# A minibinder against mistletoe beta-galactoside-specific lectin 4

Target, the ricin B-type lectin domain of this Viscum album protein: SEPTVRIVGRNGMNVDVRDDDFHDGNQIQLWPSKSNNDPNQLWTIKRDGTIRSNGSCLTTYGYTAGVYVMIFDCNTAVREATIWQIWGNGTIINPRSNLALAASSGIKGTTLTVQTLDYTLGQGWLAG

Starting binder, 87 residues: DNDAFDGVTEEEIEKMDMKELKKHVRLLKVVLRMLLKQSKSPEKEALKKKNKKIEKREKKAGDNKKKQKKVLKAFGKLPEEVDKAAQ

Backbone model:
């Protein structure tokens, strides 16, 4: 199964495509839940290891701790930058970098990054 | 230690085929434009100029694999200010 879910973490806020803007490179943010039909907080967990909103891929900027996470076209992206593993403890890992999806601040609008795994609330995510 | 901005080593770049290179070059072009647009560094305009020169090299390189590897290496080595913008 490939469920479509909200990905909810720090302070009850979502993995959100900033401003509903799905152009390649647009940053992913921490944002409160919307009560609407907009796809920018809805993520399909694909069997191929991608996590997709509106058909585009959750993609790391790179493999160094602290870099941003973005939306990017799945077909033209660097494949390893679009691959994520979701662990049972709620950690979402990019295997190529071994870095975790993180909200380093709990303030709405905070751009998400990949960070060295530290098991903090900023790196804990749940399907909601 | 020549840590590139995106964490891709020169050794990894040397092993890439042309398809893989084009994807990495595209990723860095998009990423660096976004970072430079958002940069508050006093070096911002100098960095934009350096980035534009590398983009011109990319266009001139076309399908030349050796030249595209050099382009990718150049993008990855932009000054530390770009690396710090991701923190």
């Amino acid at each position: 199964s490939e469920p479509t879910v909200r990905i909810v973490g720090r302070n009850g806020m979502n993995v959100d495509v900033r401003d509903d803007d799905f152009h390649d490179g647009n940053q992913i943010q921490l944002w409160p839940s919307k009560s609407n039909n907009d796809p920018n907080q809805l993520w399909t967990i694909k069997r191929d290891g991608t996590i997709r909103s509106n058909g585009s891929c959750l993609t790391t900027y790179g493999y160094t701790a602290g870099v941003y996470v973005m939306i990017f076209d799945c077909n033209t992206a660097v494949r390893e930058a679009t691959i994520w593993q979701i662990w049972g403890n709620g950690t979402i890992i990019n295997p190529r970098s071994n870095l975790a999806l993180a909200a380093s601040s709990g303030i709405k609008g905070t751009t998400l990054t990949v960070q060295t795994l530290d098991y903090t609330l900023g790196q804990g995510w749940l399907a909601g | 230690d020549n840590d590139a901005f995106d964490g891709v080593t020169e050794e990894e770049i040397e092993k890439m085929d042309m398809k893989e290179l084009k994807k990495h070059v595209r990723l860095l072009k998009v990423v660096l434009r976004m970072l430079l647009k958002q940069s508050k560094s006093p070096e911002k305009e100098a960095l934009k100029k350096k980035n534009k020169k590398i983009e011109k090299r990319e266009k001139k390189a076309g399908d030349n694999k050796k030249k595209q590897k050099k382009v990718l290496k150049a993008f990855g080595k932009l000054p530390e200010e770009v690396d710090k913008a991701a923190q």

The site on the target consisted of two strand residues, Met70 and Phe72, and the surrounding loops. Binder helix 2 lay across these two and the target's Tyr61, Tyr68 and Val78, and made polar contacts with target Asp24 and Gln27. The binder's N-terminal loop ran beside target Tyr63 and Thr64, while Glu12 in helix 1 formed a salt bridge with target Arg96.

All structures and binding changes described here were computational predictions, not measurements. Each variant was built on the running best, initially the starting design, and compared with it. Every change was made in the binder.

## Helix 2 and the N-terminal loop

Gln38Ser shortened a helix 2 side chain that had hydrogen-bonded to target Gln27. In the prediction, the mutant looked like a large step backward and was dropped. The binder could no longer be placed reliably on the lectin. Serine can form hydrogen bonds, but it was probably too short to reach this partner.

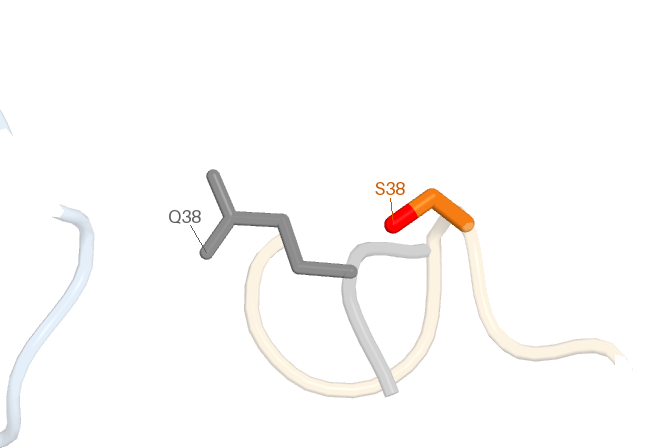
Gln38Ser, with the old binder laid onto the new pose, the old side chain gray and the new one orange; target residues, blue in close-ups, were too distant to draw. The close-ups each come from a single predicted structure, whose polar contacts are dashed; a bond that most other predictions lack is treated as absent in the text.

Asp6Ile/Arg26Ser/Leu27Phe changed three contact residues. Asp6 in the loop had paired its backbone with that of target Tyr63. In helix 2, Arg26 had formed a salt bridge with target Asp24 and rested on target Phe72, and Leu27 had covered target Met70 and Val78. The variant showed greatly reduced predicted binding and was discarded. Phe27 reached target Thr59, Met70, Phe72, Ala77 and Val78, but Ile6 and Ser26 held no lasting contacts and the loop's interactions were rearranged. The broader nonpolar contact apparently could not offset those losses.

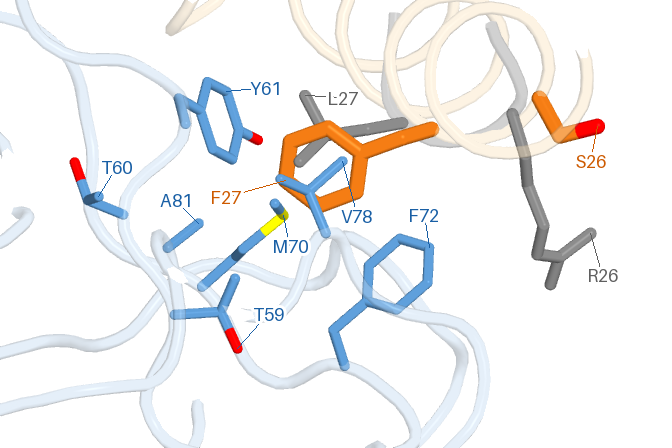
Leu27Phe and Arg26Ser, with target residues including Thr59, Tyr61, Met70, Phe72 and Val78.

Asp6Phe/Ala86Arg replaced the backbone partner of target Tyr63 and a helix 4 alanine that had only grazed target Tyr68. For this binder, the pair was predicted to be neutral, and it was not kept. Phe6 retained the backbone pairing, hydrogen-bonded through its backbone to target Thr64 and lay against target Tyr61 and Gly62. Arg86 met target Tyr68 and bonded to the backbone of target Gly66. Position 6 thus seemed not to require an acid, although the added contacts brought no net benefit.

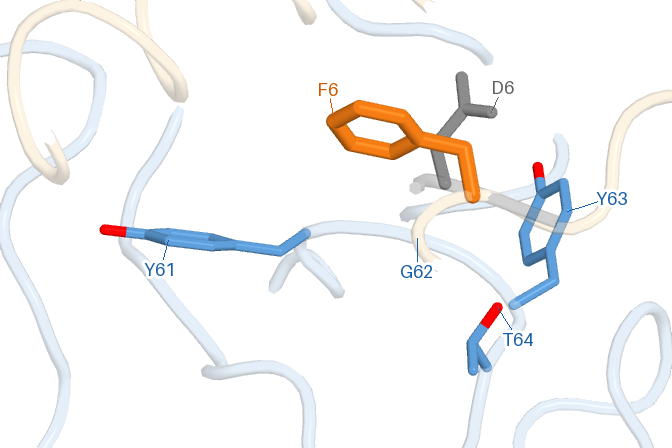
Asp6Phe beside target Tyr61, Gly62, Tyr63 and Thr64.

## The surfaces around target Val78 and Tyr61

His24Gln replaced a helix 2 ring that had rested on target Val78. The modelled mutant looked like a major setback and was rejected. No dependable binding pose emerged. Glutamine can mimic some of histidine's hydrogen bonds but lacks its flat ring, which suggested that the ring's shape mattered against the valine.

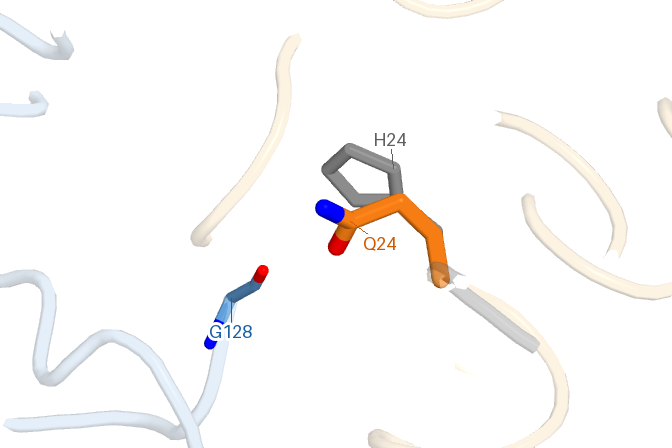
His24Gln and target Gly128, with the old binder laid onto the new pose.

Phe5Thr/Val31Thr/Ala86Val altered two partners of target Tyr61 and the alanine near target Tyr68. Phe5 in the loop had also touched target Val67 and made a backbone hydrogen bond to target Thr64, while Val31 in helix 2 had also touched target Met70. The variant showed much weaker computed binding, had no settled pose and was dropped. Removing a ring and bringing hydroxyls to a largely nonpolar patch were plausible causes, but their effects could not be separated.

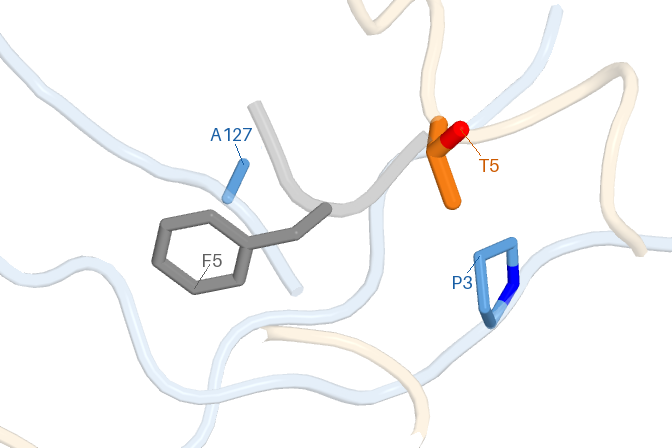
Phe5Thr with target Pro3 and Ala127, the old binder superposed on the new pose.

Phe5Trp/His24Leu enlarged the ring beside target Tyr61 and Val67 and replaced the one on target Val78 with a branched aliphatic group. The changes were predicted to hinder binding severely and were not retained. The binder's placement became uncertain. Tryptophan may have been too bulky, or leucine a poor substitute for a flat ring.

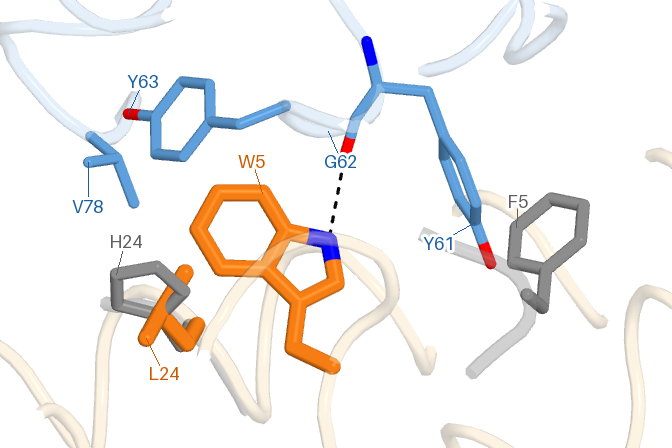
Phe5Trp and His24Leu with target Tyr61, Gly62, Tyr63 and Val78, the old binder laid onto the new pose.

Phe5Tyr/Val31Phe added a hydroxyl to one neighbor of target Tyr61 and a ring to the other. This mutant also looked far worse in the prediction, and the starting design remained the running best. With no reliable pose to inspect, crowding near target Tyr61 and Met70 was only a possible explanation.

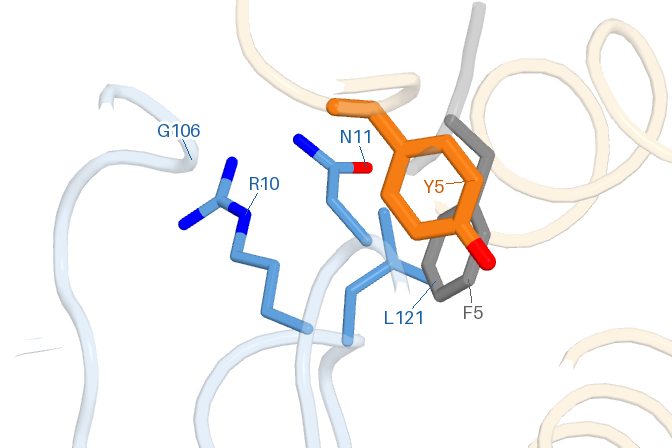
Phe5Tyr with target Arg10, Asn11, Gly106 and Leu121, the old binder superposed on the new pose.

## Helix 4 and the middle of helix 2

Pro79Leu changed a helix 4 residue that had no persistent contact with the target. The variant showed improved predicted binding and became the running best. Leu79 made no persistent contact either. Elsewhere, the backbone of binder Gly7 switched from target Thr64 to target Arg96, and binder Lys23 gained contact with target Thr76. Binder Phe5 lost its bond to target Thr64, and binder Leu27 left target Met70. These exchanges did not clearly explain the gain. Proline lacks the amide hydrogen used in helical bonding, so leucine may have steadied helix 4.

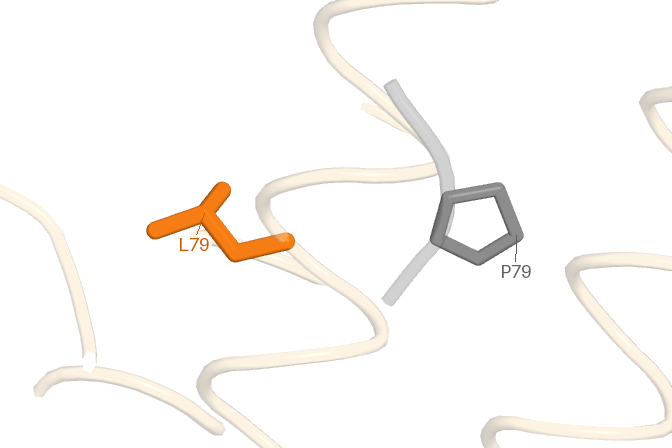
Pro79Leu, with the old binder laid onto the new pose and no target residue near enough to draw.

Val8Pro/Leu27Arg/Leu36Ile changed a loop residue touching target Tyr63, the leucine on target Val78 and a helix 2 leucine without a regular partner. In this binder, the combination was computed to hinder binding greatly, and it was discarded. No trustworthy pose remained. A charge on the nonpolar patch could have been costly, as could proline's restriction of the loop backbone.

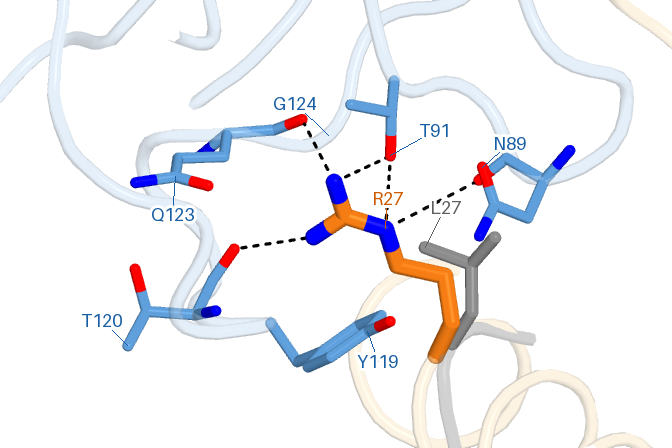
Leu27Arg with target residues including Asn89, Thr91, Tyr119 and Gln123, the old binder superposed on the new pose.

## The target loops around Met70 and Phe72

Asp6Val/His24Ala replaced the aspartate, by then bonded to both target Tyr63 and Thr64, and the ring on target Val78. The mutant looked like a large predicted loss and was set aside. Val6 kept the backbone pairing and leaned on target Thr64, but Ala24 scarcely reached target Val78. Binder Arg26 also lost both target Asp24 and Phe72, suggesting that this stretch of helix 2 had loosened.

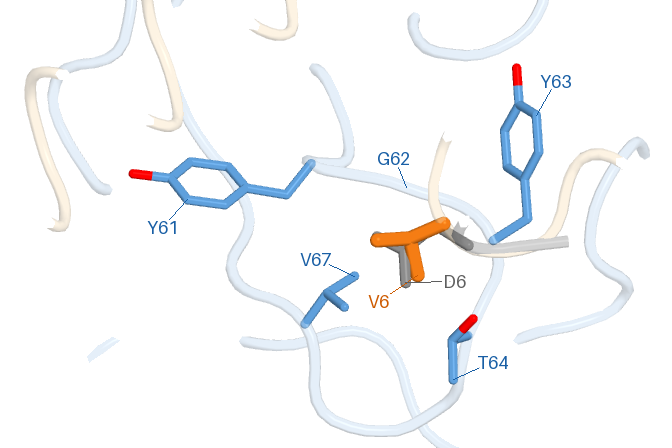
Asp6Val with target Tyr61, Gly62, Tyr63, Thr64 and Val67.

Lys23Arg exchanged basic residues where helix 2 met target Thr76, Ala77 and Val78. The variant showed essentially unchanged predicted binding and was not adopted. Arg23 kept those contacts and hydrogen-bonded to the backbones of target Asn75 and Ala77, as suits a guanidinium group. Binder Arg26, however, lost its salt bridge, so gains and losses may have cancelled.

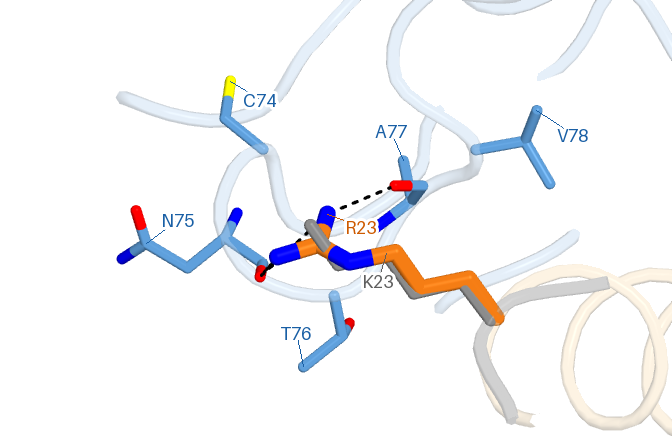
Lys23Arg beside the target segment from Cys74 to Val78.

Arg26Lys/Gln38Glu changed the partner of target Asp24 and Phe72 together with that of target Gln27. For this binder, the pair was neutral in the prediction and was not carried forward. Lys26 preserved the salt bridge and ring contact and added a hydrogen bond to target Thr76. Glu38 still bonded to target Gln27. Set beside the serine result, this suggested that reach mattered more than charge at position 38.

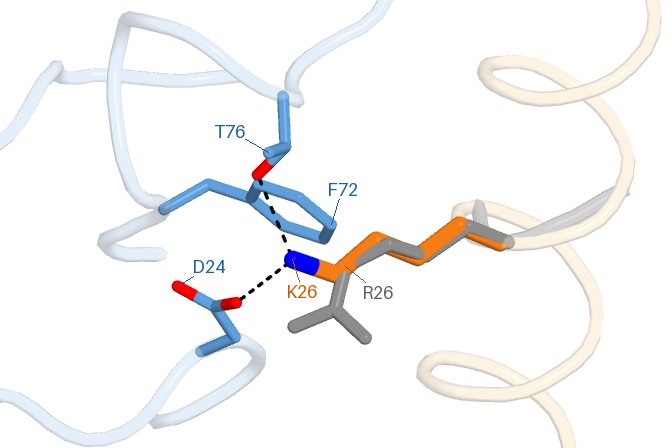
Arg26Lys with target Asp24, Phe72 and Thr76.

Ala4Asp/Met18Leu/His24Tyr combined changes at two noncontacting positions, in the loop and helix 2, with another replacement of the histidine on target Val78. The modelled mutant looked no better or worse, and the running best stood. Tyr24 kept that contact and both touched and hydrogen-bonded to target Tyr63, while binder Lys23 lost its packing against target Thr76 and Ala77. Asp4 and Leu18 stayed unengaged. Of the variants at position 24, only this one retained a ring and only this one held level, consistent with an aromatic preference.

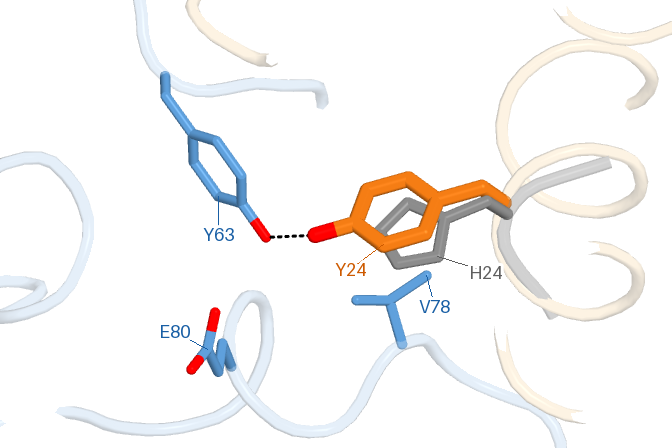
His24Tyr with target Tyr63, Val78 and Glu80.

Asp6Ser/Val31Met/Gln38Ser altered the residues facing, respectively, target Tyr63 and Thr64, target Tyr61 and Met70, and target Gln27. The variant showed sharply reduced computed binding and was rejected. Its pose was unresolved. Gln38Ser alone had done similar damage to the starting design and might have sufficed here, so little could be inferred about the other changes.

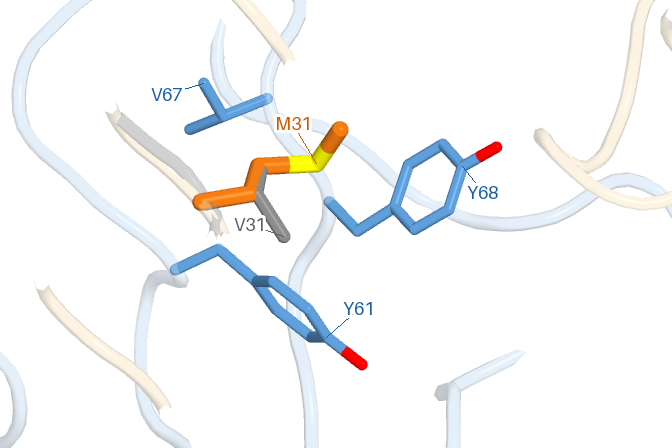
Val31Met with target Tyr61, Val67 and Tyr68, the old binder laid onto the new pose.

## The rim of the interface and target Tyr61

Met34Gln/Ala46Glu changed a helix 2 methionine that had brushed target Gly25, Asn26, Gln27 and Tyr61, and a helix 3 alanine with no stable target contact. The pair was predicted to help binding slightly and joined Pro79Leu in the running best. Gln34 only skimmed target Gln27 and Tyr68, while binder Leu27 regained target Met70. An amide may have suited this partly polar edge, but the contacts did not establish which change helped.

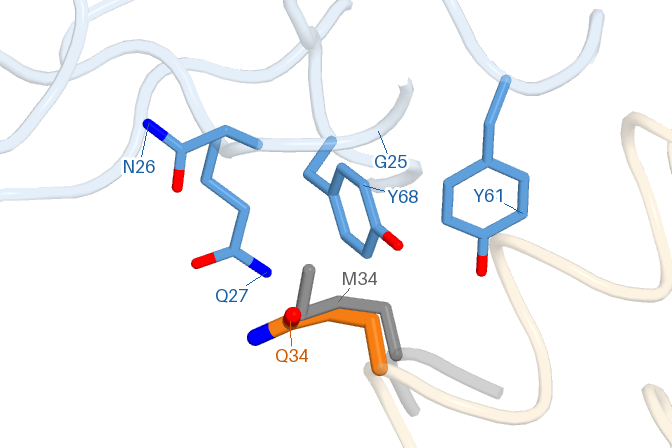
Met34Gln with target Gly25, Asn26, Gln27, Tyr61 and Tyr68.

Met18Leu/Arg26Tyr/Asp83Glu replaced the noncontacting methionine, the arginine on target Asp24 and Phe72, and a helix 4 aspartate just within reach of target Tyr61. The mutant looked like an improvement in the prediction, and all three changes were carried forward. Tyr26 lay against both of the arginine's partners and replaced the salt bridge with a hydrogen bond. Glu83, longer by one methylene, hydrogen-bonded to target Tyr61. Leu18 remained unengaged, and binder Lys23 lost target Val78. Positions 26 and 83 were the likelier contributors, though neither was tested alone.

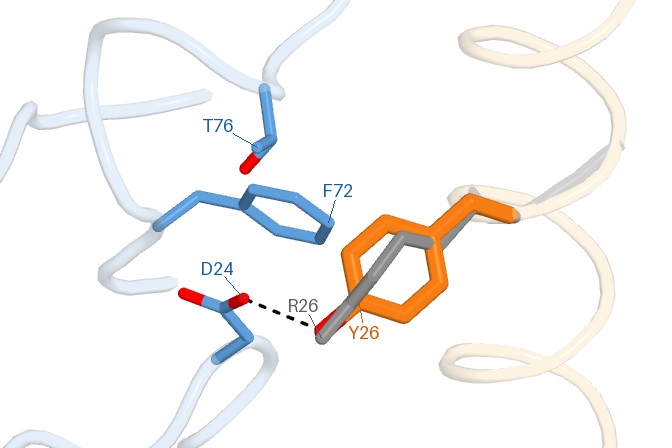
Arg26Tyr with target Asp24, Phe72 and Thr76.

Asp3Glu/Lys65Leu changed a loop residue and a helix 4 residue, neither in regular contact with the lectin. The variant showed about the same predicted binding and was not kept. Glu3 merely grazed target Thr64, and Leu65 found no partner. Although binder Lys23 picked up target Ala77 and Val78, both changes were probably too peripheral to matter.

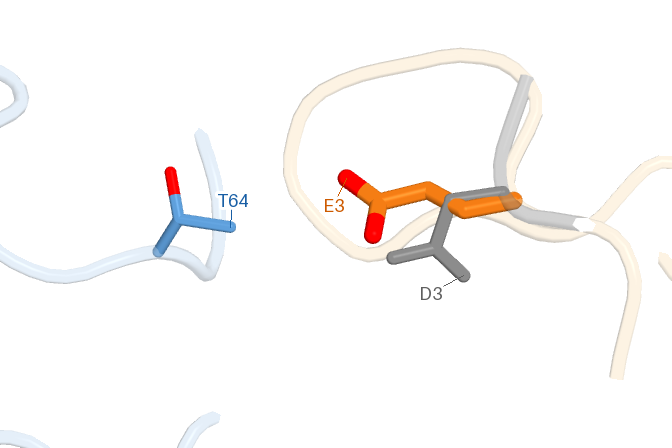
Asp3Glu beside target Thr64.

Leu79Tyr replaced the helix 4 leucine, which by then had come to rest against target Tyr61. For this binder, the change was predicted to hinder binding, and leucine was retained. Tyr79 still touched that ring, and the binder's loop gained contacts with target Gly62 and Thr64. In helix 2, however, Tyr26 lost its packing against target Asp24, Leu27 against target Tyr61 and Gln34 against target Tyr68. The larger side chain may have shifted how that helix sat.

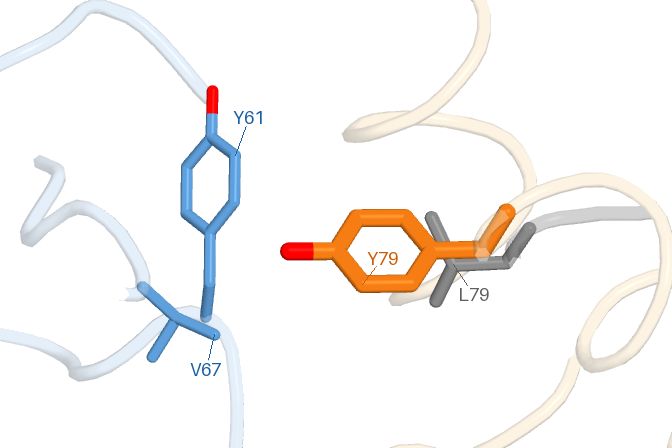
Leu79Tyr with target Tyr61 and Val67.

## The interface as a whole

The best design overall carried Met18Leu/Arg26Tyr/Met34Gln/Ala46Glu/Pro79Leu/Asp83Glu. Its predicted binding was far better than that of the starting design, and its interface was modelled with confidence.

Final binder: DNDAFDGVTEEEIEKMDLKELKKHVYLLKVVLRQLLKQSKSPEKEELKKKNKKIEKREKKAGDNKKKQKKVLKAFGKLLEEVEKAAQ

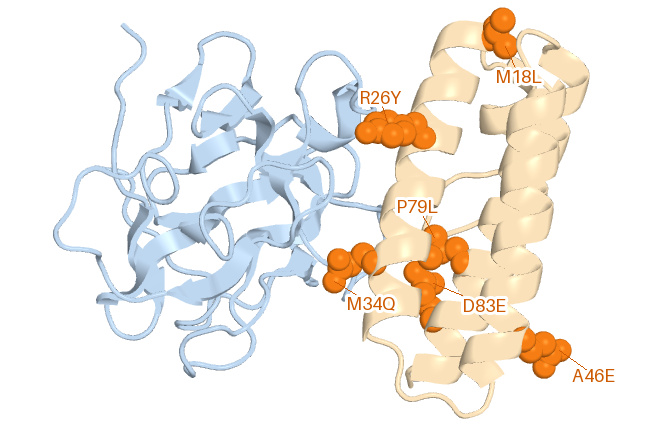
The final complex, with the target pale blue, the binder pale orange and the side chains that differ from the start as orange spheres.

The predictions favored a nonpolar face on helix 2, with binder Leu27, Val30, Val31 and Leu35 covering the target's Tyr61, Tyr68, Met70, Phe72 and Val78. Beside it, they favored a ring at position 24, histidine or tyrosine, against target Val78, and a polar side chain at 38 long enough to reach target Gln27. Position 26 served best when it engaged both target Asp24 and Phe72, which tyrosine did without a positive charge.

Around this core, the binder's loop bonded through its backbone to target Tyr63 and Arg96, binder Glu12 paired with that arginine, and binder Lys23 and Gln34 lined the rim. In helix 4, the predictions preferred leucine at 79 to proline or tyrosine, and the best design reached target Tyr61 with glutamate at 83.

The clearest changes to avoid were serine at 38 and glutamine at 24, each heavily disfavored alone. Every variant that replaced binder Phe5, Leu27 or Val31 was also predicted to bind far less well, though always with other changes present. On that less certain evidence, the predictions favored keeping Phe5 and leaving the center of helix 2 aliphatic, without added bulk or charge.